# Mutating a minibinder against a Sel1 repeat protein

The target is a Sel1 repeat family protein from Thalassiosira oceanica.

Target sequence: MFHLGAKHENARYGLEKDVMRAIKLYERAAVLGVKGANYNLAYLYAKGIDVEKDMAKAVRHYYEAEAMSGDVSARYNLGCVEKDAGNHDLALQHWMISATMGHDDSLTAVKTFLMAGLATKADYAAALRGFQKATDGMSSSNRDEAKALWERDGS

Starting binder sequence: DARAEIARLKRELREVKRRQREVRRRRRAAGGDDPELEAEQERLIDRRPDVLLELHGARREVFGPAGEEEMAAEEYRDDRADIQA

In silico complex, binder last:
């Protein structure tokens, strides 16, 4: 699906300029988790090639592609994009994911939504639980390693 | 008064955070399967948003929304410093 969409965009015959068909194929591929589809959508909207230029869509697709690769900061930024678009439920979903990956700005974003009435106490408790689980593993490992180095370097 | 209530809620929030750190340390040392420590962690996790909402409301009443936003930003900087430490 992704490769077919790219061929449609690059072909020189009757389908080479059919960007709308390529966009539909890229959108289906993106739903199926093909990272390159989101990058191609970001490019099309950023340049305005046979579609109206739309930097908000371009940025959203860029961050979706980065988030699919496990980029925690990109997941957080995607939440910010959705919030600015007024999609509070989606913003919250993205931030809860990045908070459970140990991202402190995301936990703060969920806290802010709680205080604004856009998230529930249960939402914040779940985000906090996931954040602490993620950071407990990191903190415990770092502390044990630092302690071992300190004891070994008893100078 | 309302400023005293804010101070009390800030102290409670700091105490909840401190106890969470202590429980988290003890759970790591125990290997993660201590039902009493797990229950305490869940109680503290559930308590934290309650304290946050009470503090938020008290701050908005005394300082208005703009003052509350500045205090939330200060708490963000403090939380970040704790993580870095």
């Amino acid at each position: 699906m992704f490769h077919l969409g790219a061929k449609h965009e690059n072909a020189r015959y009757g389908l080479e300029k059919d960007v709308m068909r390529a966009i539909k194929l890229y959108e289906r591929a993106a739903v199926l988790g093909v990272k390159g589809a989101n990058y191609n959508l970001a490019y099309l909207y950023a340049k305005g090639i046979d579609v109206e230029k739309d930097m908000a869509k371009a940025v959203r697709h860029y961050y979706e592609a980065e988030a699919m690769s496990g980029d925690v900061s990109a997941r957080y930024n995607l939440g910010c994009v959705e919030k600015d678009a007024g999609n509070h439920d989606l913003a919250l979903q993205h931030w809860m994911i990045s908070a459970t990956m140990g991202h402190d700005d995301s936990l703060t974003a969920v806290k802010t939504f709680l205080m604004a009435g856009l998230a529930t106490k249960a939402d914040y408790a779940a985000a906090l639980r996931g954040f602490q689980k993620a950071t407990d593993g990191m903190s415990s490992s770092n502390r044990d390693e630092a302690k071992a180095l300190w004891e070994r370097d008893g100078s | 008064d309302a400023r005293a209530e804010i101070a009390r809620l800030k102290r409670e929030l700091r105490e909840v955070k401190r106890r969470q750190r202590e429980v988290r340390r003890r759970r790591r040392a125990a290997g993660g399967d201590d039902p009493e420590l797990e229950a305490e962690q869940e109680r503290l996790i559930d308590r934290r948003p309650d304290v946050l909402l009470e503090l938020h409301g008290a701050r908005r009443e005394v300082f208005g929304p703009a003052g509350e936003e500045e205090m939330a930003a200060e708490e963000y900087r403090d939380d970040r410093a704790d993580i870095q430490a």

Every binding outcome here is computed from the interface of a predicted structure, so neither structures nor outcomes are measured.

## The middle of helix 2

The first candidate, Leu53Ser, is predicted to diminish binding relative to the starting design, which is the current lead. Binder Leu53 rests against target Leu114 and Lys121. Small, polar serine probably cannot cover this surface, and the binder's placement becomes uncertain.

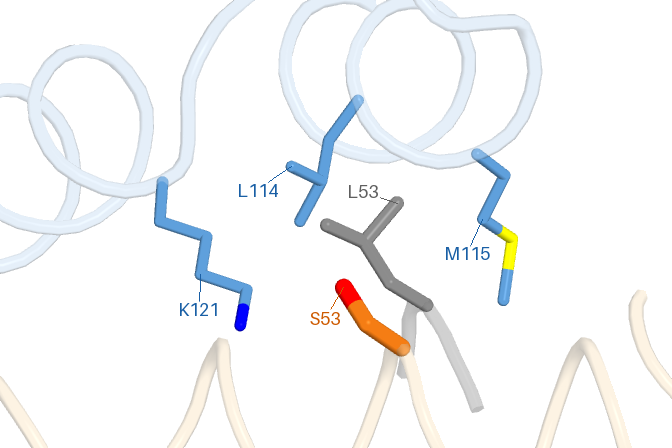
Leu53Ser beside target Leu114, Met115 and Lys121, with the old side chain gray, the new one orange and target residues blue. In every panel, a dashed line is a polar contact in that particular model; the description keeps to bonds found in a majority of the models.

Pro49Lys underperforms in silico. The binder's proline sits against target Lys121 and Tyr124, whereas the mutant has no reliable pose. A long, positive side chain may fit poorly beside the target's own lysine.

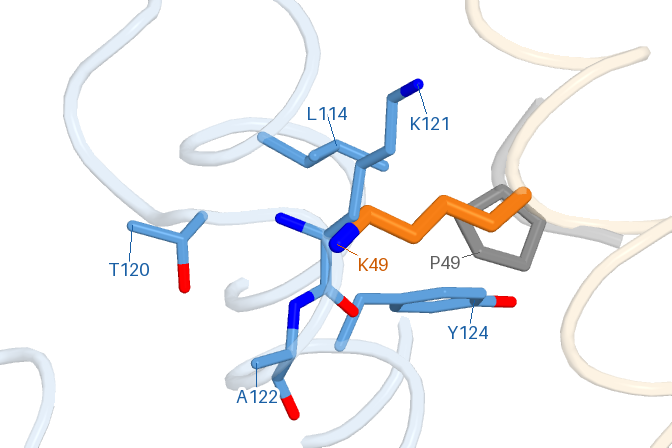
Pro49Lys overlaid on the earlier pose, near target Lys121 and Tyr124.

## The flanking helices

With Arg24Tyr, predicted binding is much weaker. From helix 1, binder Arg24 lies against target Gln132, hydrogen-bonds to Thr135 and forms a salt bridge with Asp136. Tyrosine lacks arginine's charge and flexibility, which may explain why no clear docking position emerges.

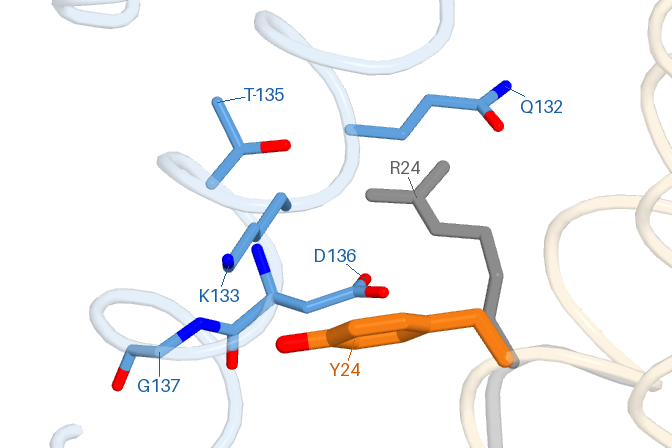
Arg24Tyr overlaid on the earlier pose, near target Gln132, Thr135 and Asp136.

Gln20Tyr is expected to hurt considerably. Binder Gln20, one turn earlier, only grazes target Leu128 and Gln132, yet the mutant cannot be placed reliably. There may be too little room for an aromatic ring.

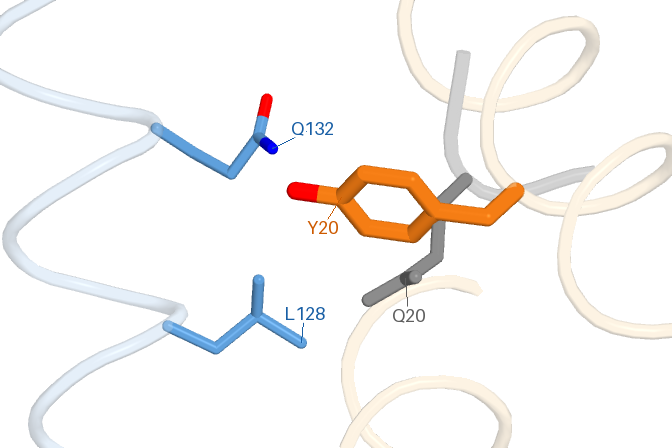
Gln20Tyr beside target Leu128 and Gln132.

For Glu68Ala, computed binding goes down sharply. Binder Glu68, on helix 3, merely brushes target Met115. So light a contact explains neither the drop nor the mutant's uncertain pose.

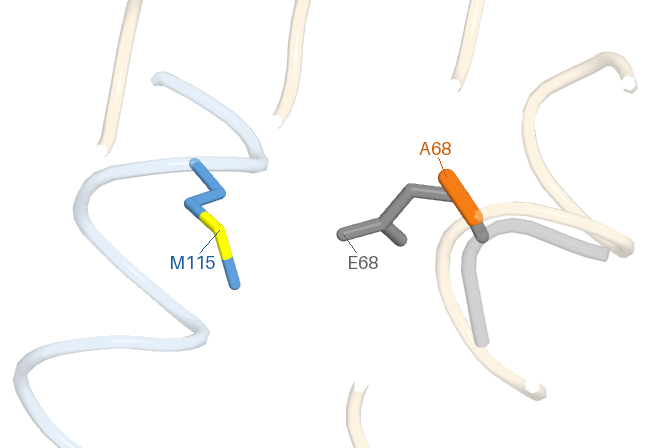
Glu68Ala overlaid on the earlier pose, near target Met115.

## Charged positions around the interface

Asp50Ala is predicted to diminish binding. On helix 2, binder Asp50 leans on target Lys121 and pairs with its charge. Alanine cannot make that salt bridge, a plausible reason why the modelled complex is poorly defined.

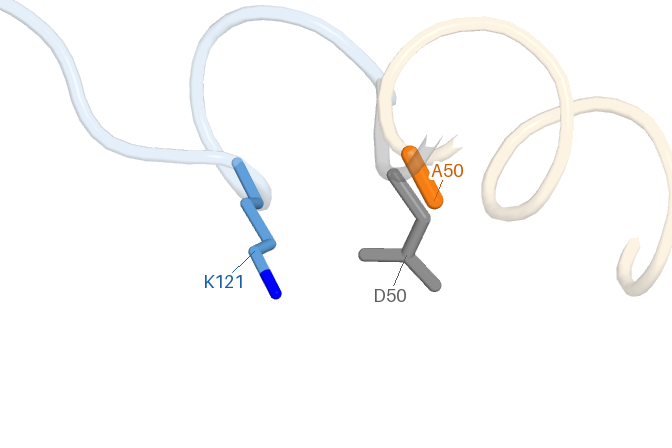
Asp50Ala overlaid on the earlier pose, near target Lys121.

Glu68Gln leaves predicted binding about the same and is not kept. The faint touch on target Met115 gives way to no consistent contact. Since glutamine is tolerated and alanine is not, length or polarity may matter more here than charge.

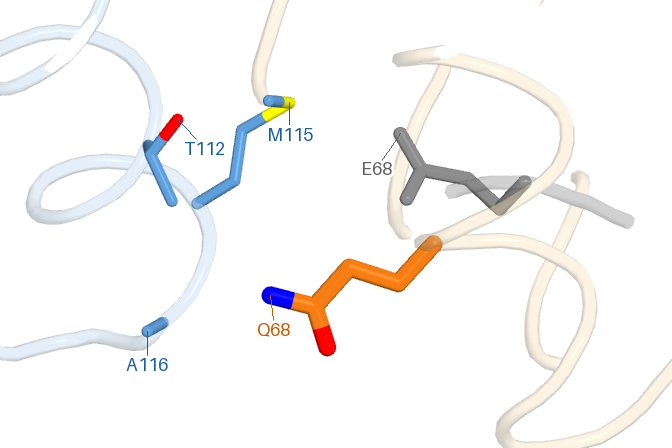
Glu68Gln with target Thr112, Met115 and Ala116.

Arg28Leu underperforms badly in silico. Binder Arg28, on helix 1, presses against target Asp136 in a salt bridge, although it also lies near the target's positive Arg143. Leucine yields no dependable pose, perhaps because a bulky hydrophobic group suits this charged patch poorly.

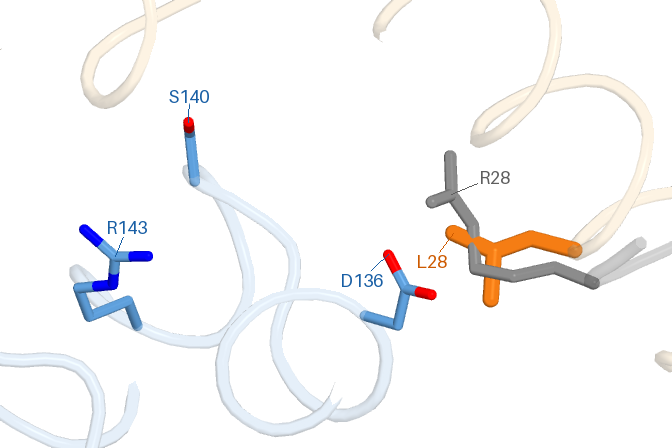
Arg28Leu beside target Asp136, Ser140 and Arg143.

With Arg28Ala, computed binding holds roughly steady, and the current lead stays. The binder shifts: its alanine skims target Ser141, and its Gln41 gains a hydrogen bond to target Gln132. The bridge to target Asp136 thus appears dispensable, so its loss alone is unlikely to explain the leucine result.

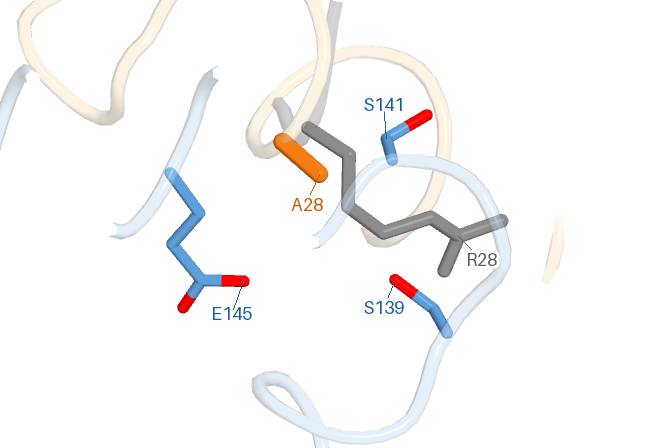
Arg28Ala near target Ser141, with the earlier binder overlaid on the candidate's pose.

Glu42Ala is expected to hurt. Binder Glu42, on helix 2, forms a salt bridge with target Arg129. With alanine the docking is uncertain, suggesting that this charge pair helps position the helix.

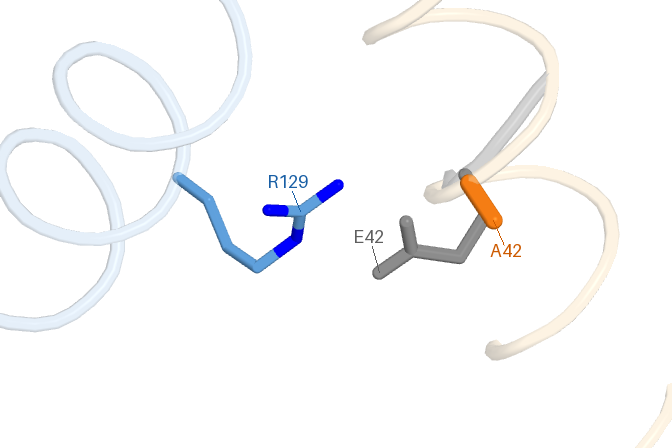
Glu42Ala overlaid on the earlier pose, near target Arg129.

Asp50Glu makes predicted binding much weaker. The negative charge that pairs with target Lys121 remains, but the side chain is one carbon longer, and no trustworthy pose results. Together with the alanine result, this suggests that the site needs both the charge and aspartate's short reach.

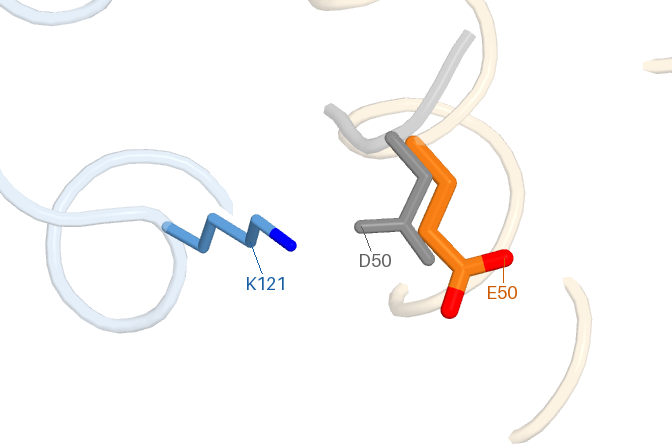
Asp50Glu overlaid on the earlier pose, near target Lys121.

## The rim and the ends of the binder

Arg80Gln is predicted to boost binding greatly, and this candidate becomes the current lead. Binder Arg80, on helix 3, forms a salt bridge with target Asp105, while glutamine makes no lasting target contact. The pose shifts, and binder Ile83 leaves target Phe131. Lost contacts alone do not explain the gain, though releasing this end may let the rest of the binder settle better.

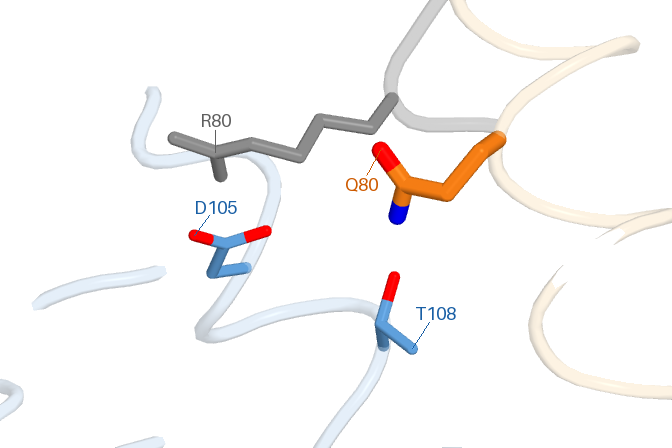
Arg80Gln near target Asp105 and Thr108, with the earlier binder overlaid on the candidate's pose.

When Ala7Glu is added, computed binding goes down. Neither residue at this early helix 1 position holds a contact with the target. Elsewhere, binder Glu75 settles against target Lys111, and binder Arg24 loses a hydrogen bond to the backbone of target Gln132, so the effect may be indirect.

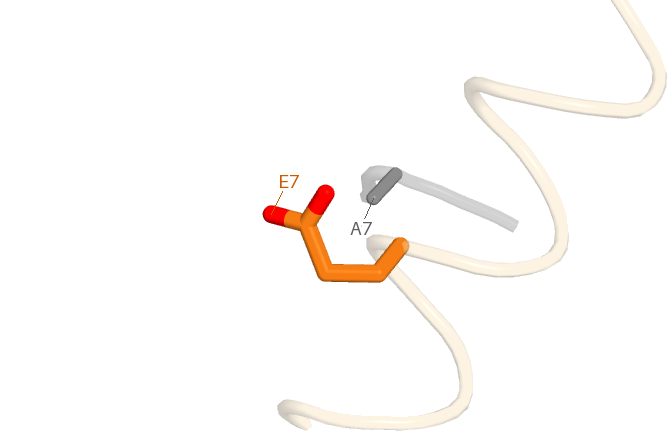
Ala7Glu, with no target residue near enough to draw.

## Helix 2 and the tip of helix 3

Leu52Val outperforms the current lead in silico and is carried forward with Arg80Gln. On helix 2, leucine touches target Lys111 and Tyr124, whereas valine touches Lys111 and Met115. The shorter, branched side chain may fit this surface more comfortably, even though binder His56 loses its hydrogen bond to the backbone of target Met115.

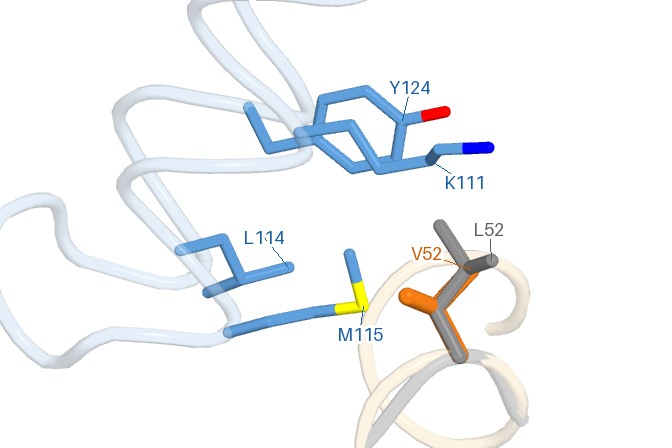
Leu52Val among target Lys111, Leu114, Met115 and Tyr124.

Gln84Met makes little difference to predicted binding and is set aside. At the tip of helix 3, neither side chain consistently reaches the target, so methionine presumably has no target surface to bury.

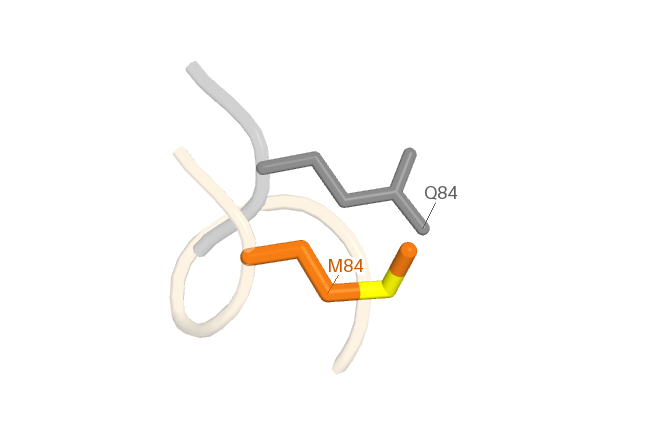
Gln84Met, with no target residue near enough to draw.

## The center of the interface

Ile45Glu is expected to hurt severely. In the current lead, Ile45 on helix 2 nestles against target Ala125 and Arg129. The mutant docks differently, with its glutamate just grazing target Tyr63 and Asn77. Burying a charge at the original site is probably costly, even with an arginine nearby.

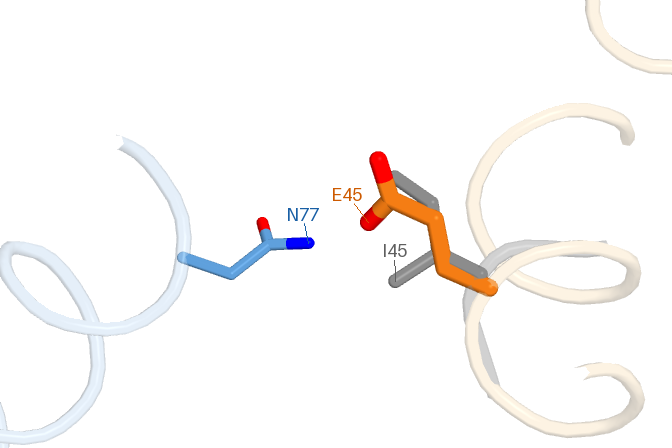
Ile45Glu near target Asn77, with the earlier binder overlaid on the candidate's pose.

For Ile45Phe, computed binding goes down steeply. The fit against target Ala125 and Arg129 gives way to an ill-defined pose. Phenylalanine is hydrophobic too, so size and shape seem to matter as well.

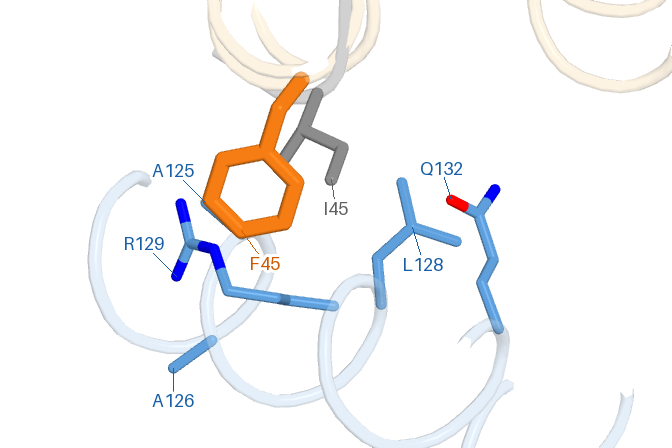
Ile45Phe overlaid on the earlier pose, near target Ala125, Leu128 and Arg129.

With Arg48Glu, predicted binding is stronger, and the mutation joins the current lead. Binder Arg48, on helix 2, lies against target Leu128. Glutamate keeps that contact and also meets target Tyr124, making a hydrogen bond that may account for part of the gain.

Nearby, binder Glu42 and Ile45 gain packing against target Arg129 and Leu128, respectively. These additions apparently outweigh the costs on helix 1, where binder Lys17 approaches the like-charged target Lys111, binder Arg24 loses its hydrogen bond to the backbone of target Gln132, and binder Arg28 sits less snugly on target Asp136.

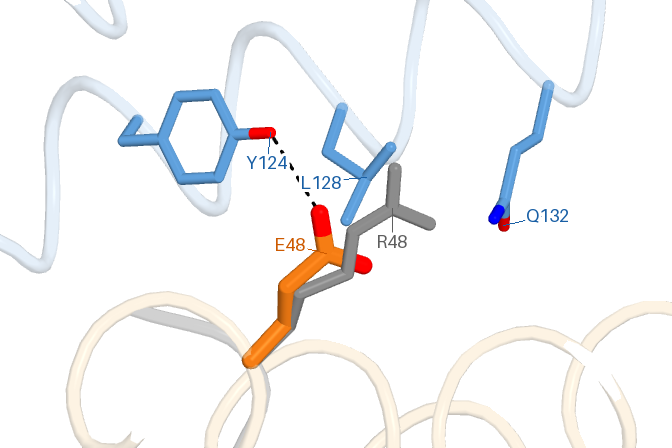
Arg48Glu beside target Tyr124, Leu128 and Gln132.

## The interface as a whole

The best design overall is Arg48Glu + Leu52Val + Arg80Gln. Its predicted binding is much stronger than that of the starting design, and its interface is modelled with confidence.

Final binder sequence: DARAEIARLKRELREVKRRQREVRRRRRAAGGDDPELEAEQERLIDREPDVVLELHGARREVFGPAGEEEMAAEEYRDDQADIQA

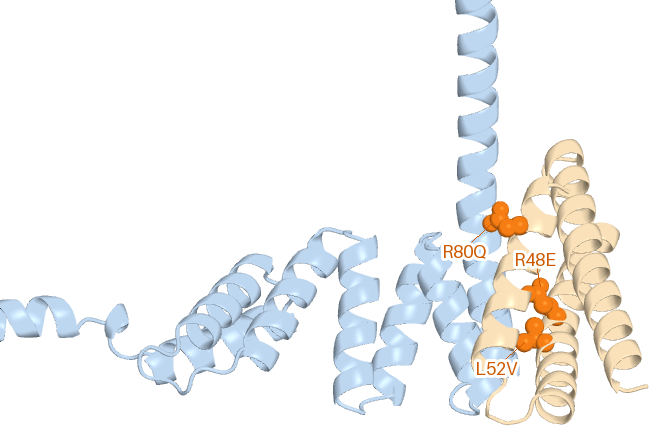
The final complex, with the target pale blue, the binder pale orange and the side chains changed by Arg48Glu + Leu52Val + Arg80Gln as orange spheres.

The predictions favor a binder whose helix 2 presents closely fitted nonpolar side chains. Binder Ile45 covers target Ala125 and Leu128, binder Pro49 meets target Lys121 and Tyr124, and binder Val52 and Leu53 cover the area around target Leu114. Binder His56 rests on target Met115, with its hydrogen bond to that residue's backbone restored in the final model.

Around this core, they favor polar partners of suitable reach: binder Glu42 for target Arg129, binder Glu48 for target Tyr124, and the short binder Asp50 for target Lys121. On helix 1, they favor arginine at position 24 to engage target Gln132, Thr135 and Asp136, while position 28 accepts arginine or alanine. On helix 3, glutamine is preferred to arginine at position 80, despite the lost salt bridge.

They argue against giving the binder aromatic rings at positions 20, 24 and 45, leucine at 28, glutamate at 7, 45 or 50, lysine at 49, serine at 53, or alanine at 42, 50 or 68. In these models, the target asks for side chains matched in size and shape as much as in charge.